Interviewer: Which surface does this nanobody cover on its target, a Brevundimonas RelE/ParE family toxin?

Target: MNIVSIKNKAVQALFDGADPAKVKGLAPAVAKKIHQQMSFLEAADTIKKVADSFANWKVHELTPRYPGKWSLTVTGNWRLTFYLDKATGEITDMDYEDYH

Starting nanobody: QVQLVESGGGPVEAGGSLRLSCAASGRTDSIAAMAWFRQAPGKEREFLSVLFWINDFTSIADSVKGRFTMSRDPAKITVYLQMNGLKPEDTAVYYCAASRRYGLRIKRGGGETVDWGQGTQVTVSS

Designer: Mainly the helical stretch from target H35 to A43, plus nearby F15, K49 and the N-terminus. All structures and binding outcomes here are computed, not measured. Numbering is sequential along each chain, not by an antibody scheme.

Interviewer: Does R108Y, in the binder's CDR3, reduce predicted affinity?

Designer: No, it seems steady. Arginine hydrogen-bonds to target N2 and the I3 backbone and forms a salt bridge with E42, whereas tyrosine only grazes E42. Binder R105 also loses its bond to target F15. The contacts don't explain this tolerance, and the parent sequence stays.

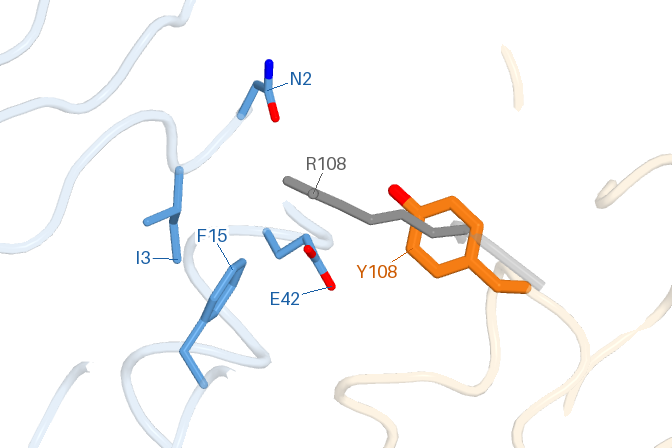
R108Y beside target N2, I3, F15 and E42, with the old side chain gray, the new orange and target residues blue. Each close-up shows one of several predicted models, with close polar atoms joined by dashes; a bond that most other predictions lack is treated as absent in the text.

Interviewer: Your verdict on F52Y in CDR2: tighter, looser or the same?

Designer: Predicted looser. Phenylalanine rests against target S39, F40 and A43, while the tyrosine design has no reliable placement. Perhaps the added hydroxyl crowds that spot.

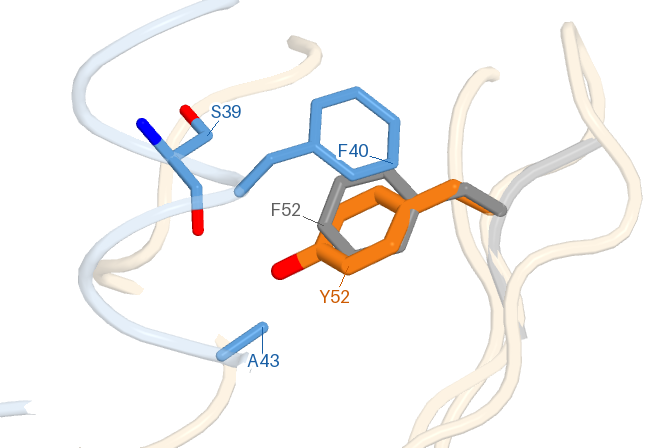
F52Y laid onto the earlier pose, near target S39, F40 and A43.

Interviewer: Is Y102K, in CDR3, better or worse than the parent sequence?

Designer: Worse, by prediction. Tyrosine lies against target K32 and Q36, its backbone bonding to S39. With lysine the docking is uncertain, possibly because a flexible cation replaces a broad ring near another lysine.

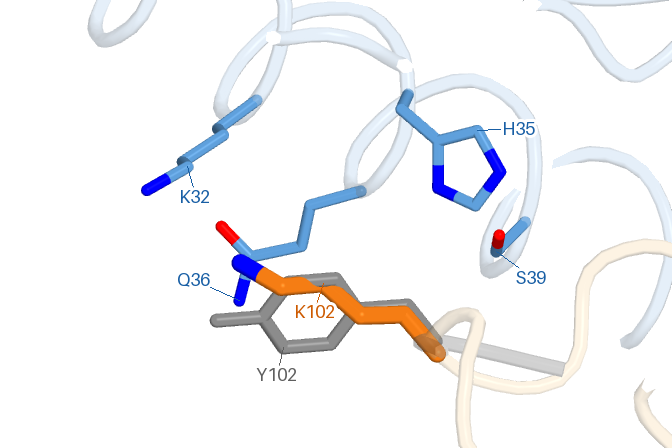
Y102K near target K32, H35, Q36 and S39.

Interviewer: How does R105K, also in CDR3, affect recognition?

Designer: Predicted recognition improves, and this becomes the parent sequence. Both positive residues lean on target F15 and hydrogen-bond to its backbone, so the contacts leave the gain unexplained.

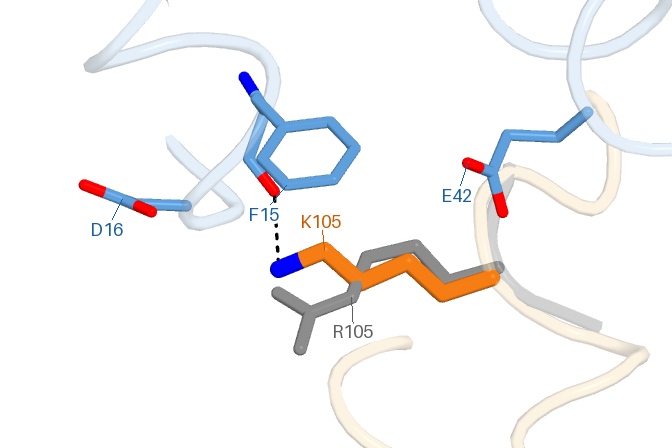
R105K near target F15, D16 and E42.

Interviewer: So if I introduce T58I in CDR2, does binding go down?

Designer: No, it is predicted to hold steady. Either residue bonds to target K49 through its own backbone, which probably makes the side chain unimportant here. We keep threonine.

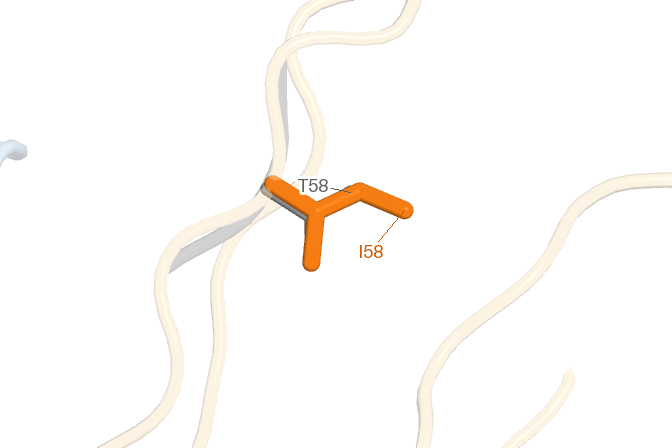
T58I, with no target residue close enough to draw.

Interviewer: Is the neighbouring S59A design going to bind worse?

Designer: Yes, it is expected to. In this parent sequence, serine hydrogen-bonds to target D45 and the A43 backbone. Alanine lacks the hydroxyl and merely brushes A43, which likely costs it. Binder R101 also loses a bond to the target's G17 backbone.

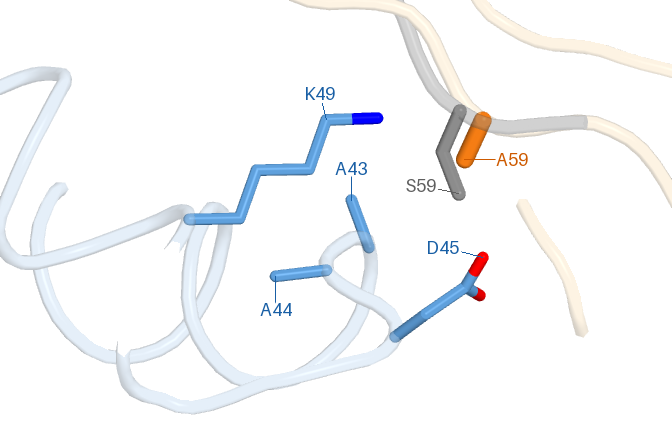
S59A near target A43, A44, D45 and K49.

Interviewer: Does Y102V reduce affinity?

Designer: Yes, modelled affinity falls. Tyrosine's contact with target Q36 and backbone bond to S39 give way to a faint touch on H35, and binder R101 again lets go of target G17. Valine may be too short to replace the ring.

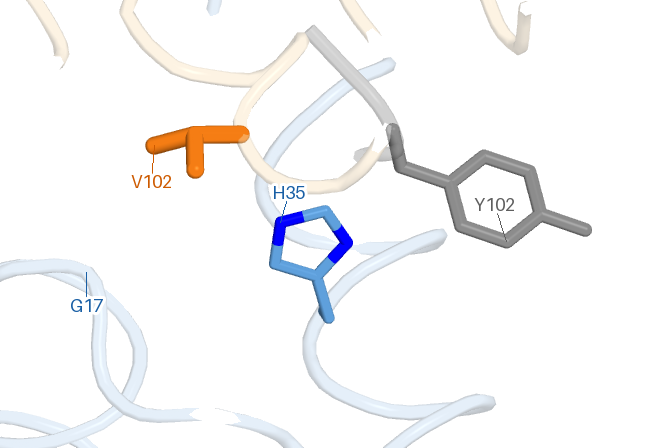
Y102V near target G17 and H35, with the old binder laid onto the new pose.

Interviewer: And your verdict on Y102I?

Designer: Predicted much looser, with no dependable pose to replace tyrosine's hold on target Q36 and S39. Taken with lysine and valine, this suggests the position wants the ring, beyond length or hydrophobicity alone.

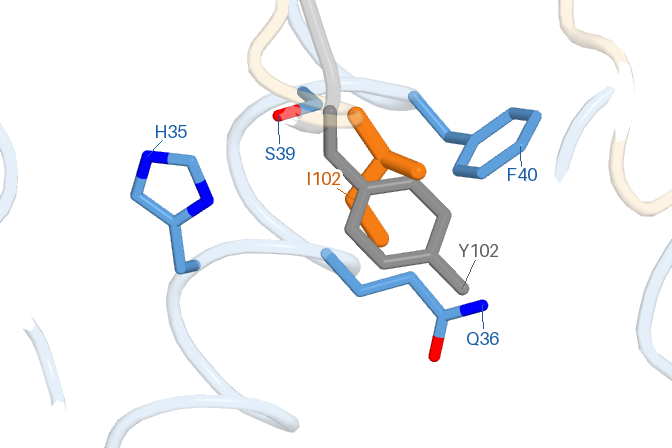
Y102I laid onto the earlier pose, near target H35, Q36, S39 and F40.

Interviewer: Is L104R, in CDR3, better, worse or the same?

Designer: Far worse in the prediction, and its docking is unresolved. Leucine nestles among target F15, H35, M38 and S39, a largely hydrophobic hollow that probably cannot house a long, charged side chain.

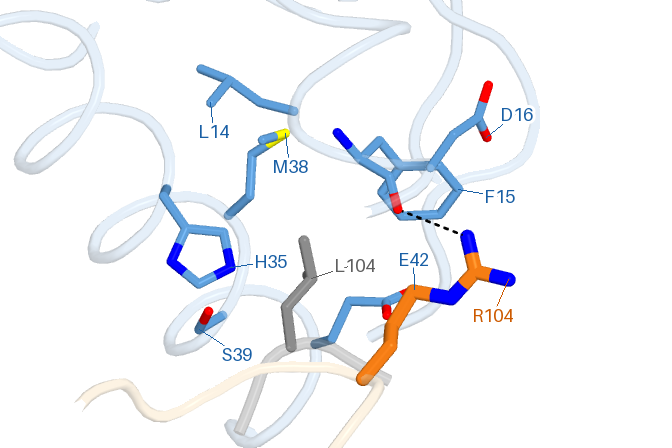
L104R near target F15, H35, M38, S39 and E42.

Interviewer: What does F52D do to recognition?

Designer: Predicted recognition improves, giving a new parent sequence. Aspartate gives up the ring's packing against target S39, F40 and A43, only skimming S39, and the binder shifts. Binder F57 leaves target A44, K49 and S53, while binder N55 gains hydrogen bonds to target H35 and Q36. I infer that removing bulk permits a better seating, which tyrosine would not.

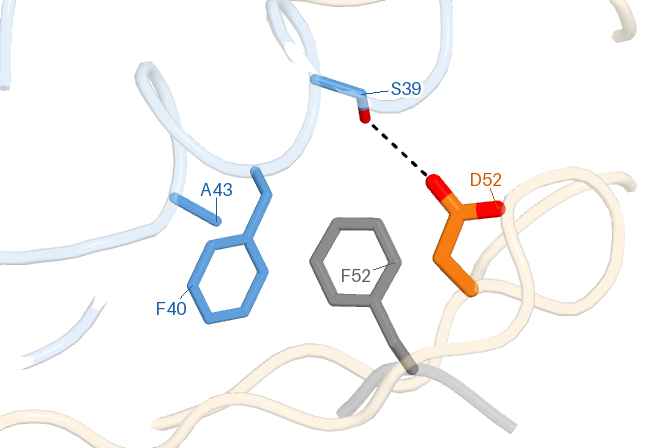
F52D near target S39, F40 and A43.

Interviewer: If I introduce L104Y, does binding go down?

Designer: Yes, predicted binding drops sharply, and no trustworthy pose emerges. The hollow that leucine fills, between target F15, H35, M38 and S39, is probably too tight for tyrosine.

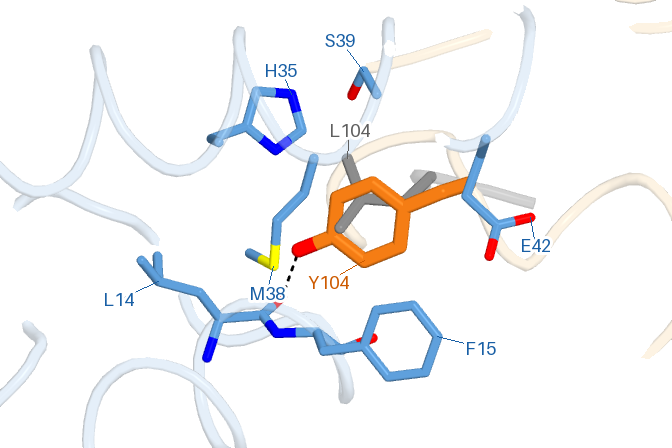
L104Y near target F15, H35, M38 and S39.

Interviewer: Will a design with both R100E and L104I in CDR3 bind worse?

Designer: No, better by prediction, so both are carried forward. Position 100 has no lasting target contact before or after. Isoleucine keeps target F15, H35 and M38 but trades S39 for E42. Binder S59 gains a hydrogen bond to target K49, as binder D62 loses its salt bridge there. This design alone cannot divide the credit.

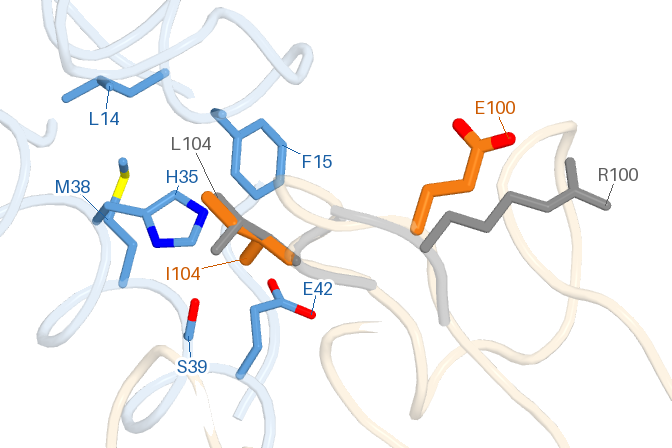
L104I with R100E, showing target F15, H35, M38, S39 and E42.

Interviewer: Does the reversal D52F reduce affinity?

Designer: Yes, computed affinity falls steeply. The ring regains target S39, F40 and A43, and the pose shifts. Binder F57 returns to target A44 and K49, but binder N55 loses H35 and Q36. Those polar contacts seem worth more than the restored packing.

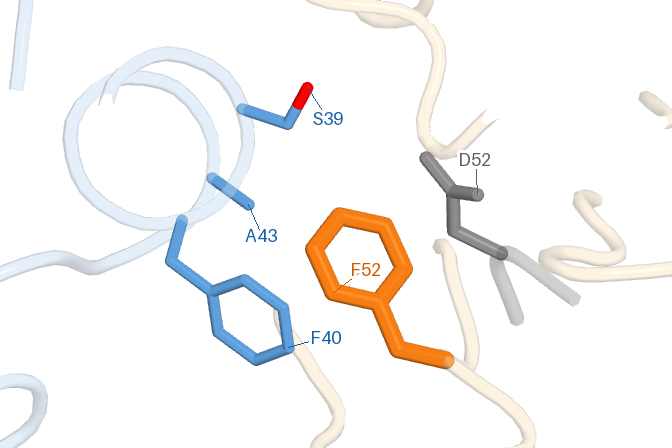
D52F near target S39, F40 and A43.

Interviewer: Your verdict on T58N with S59A?

Designer: Predicted much looser, without a credible pose. In the parent sequence, threonine just reaches target F40 and serine hydrogen-bonds to K49. Losing that hydroxyl is a plausible cause, given S59A earlier, but asparagine may contribute.

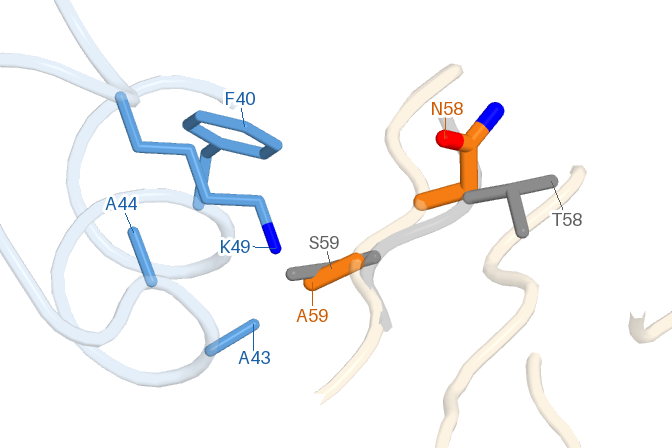
T58N and S59A laid onto the earlier pose, near target F40, A43, A44 and K49.

Interviewer: Is I104L better, worse or the same?

Designer: Predicted worse. Leucine swaps target E42 back for S39. Binder D52 gains a hydrogen bond to target S39 and binder K105 a salt bridge to target D16, while binder D62 loses contact with target D45. With E100 held constant, this isolates a preference for isoleucine, perhaps because its branching fits better.

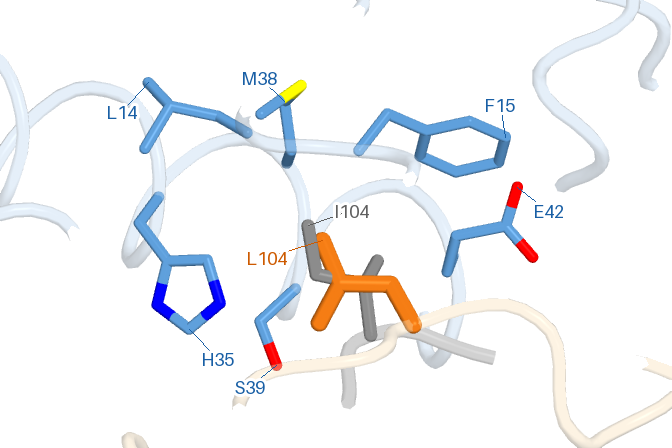
I104L near target F15, H35, M38, S39 and E42.

Interviewer: How do D52F and R108Y together affect recognition?

Designer: Predicted recognition suffers badly. Phenylalanine again covers target S39, F40 and A43, the pose moves, and binder N55 parts from target H35 and Q36. Tyrosine replaces arginine's bonds to target N2, I3 and E42 with glancing contacts on N2 and E42. D52F alone is already very costly, so R108Y's share is unclear.

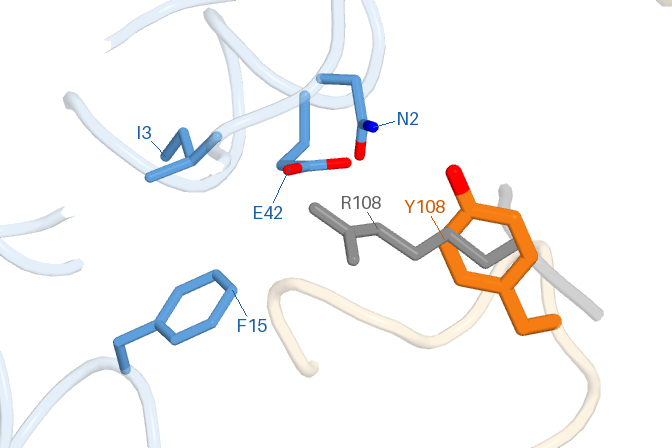
R108Y near target N2, I3, F15 and E42.

Interviewer: Which design comes out best overall?

Designer: The one carrying F52D, R100E, L104I and R105K. It is predicted to bind far better than the start, with a confidently modelled interface.

Final nanobody: QVQLVESGGGPVEAGGSLRLSCAASGRTDSIAAMAWFRQAPGKEREFLSVLDWINDFTSIADSVKGRFTMSRDPAKITVYLQMNGLKPEDTAVYYCAASERYGIKIKRGGGETVDWGQGTQVTVSS

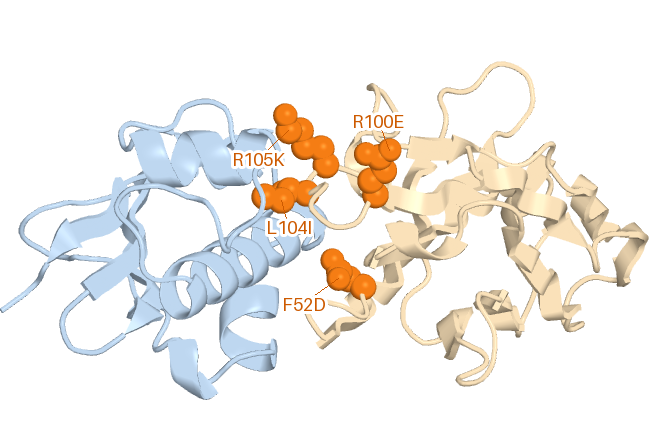
The whole final complex, target pale blue and binder pale orange, with mutated side chains as orange spheres.

Interviewer: So what does this target want from a binder?

Designer: The predictions favor a compact hydrophobic residue at binder position 104, ideally isoleucine, against target F15, H35 and M38. They favor tyrosine at 102, now lying against target G17, D19 and P20, and lysine at 105 beside target F15.

In CDR2 they favor a small aspartate at 52, which appears to let binder N55 hydrogen-bond to target H35, Q36 and S39 while binder F57 covers target S39, F40 and A43. Serine at 59 supplies a hydroxyl for target K49.

Binder K107 and R108 pair with target D45 and E42, though R108 is replaceable in the starting design, and the mutation R100E has no separately established benefit. The predictions argue against rings at 52, arginine or tyrosine at 104, lysine, valine or isoleucine at 102, and alanine at 59.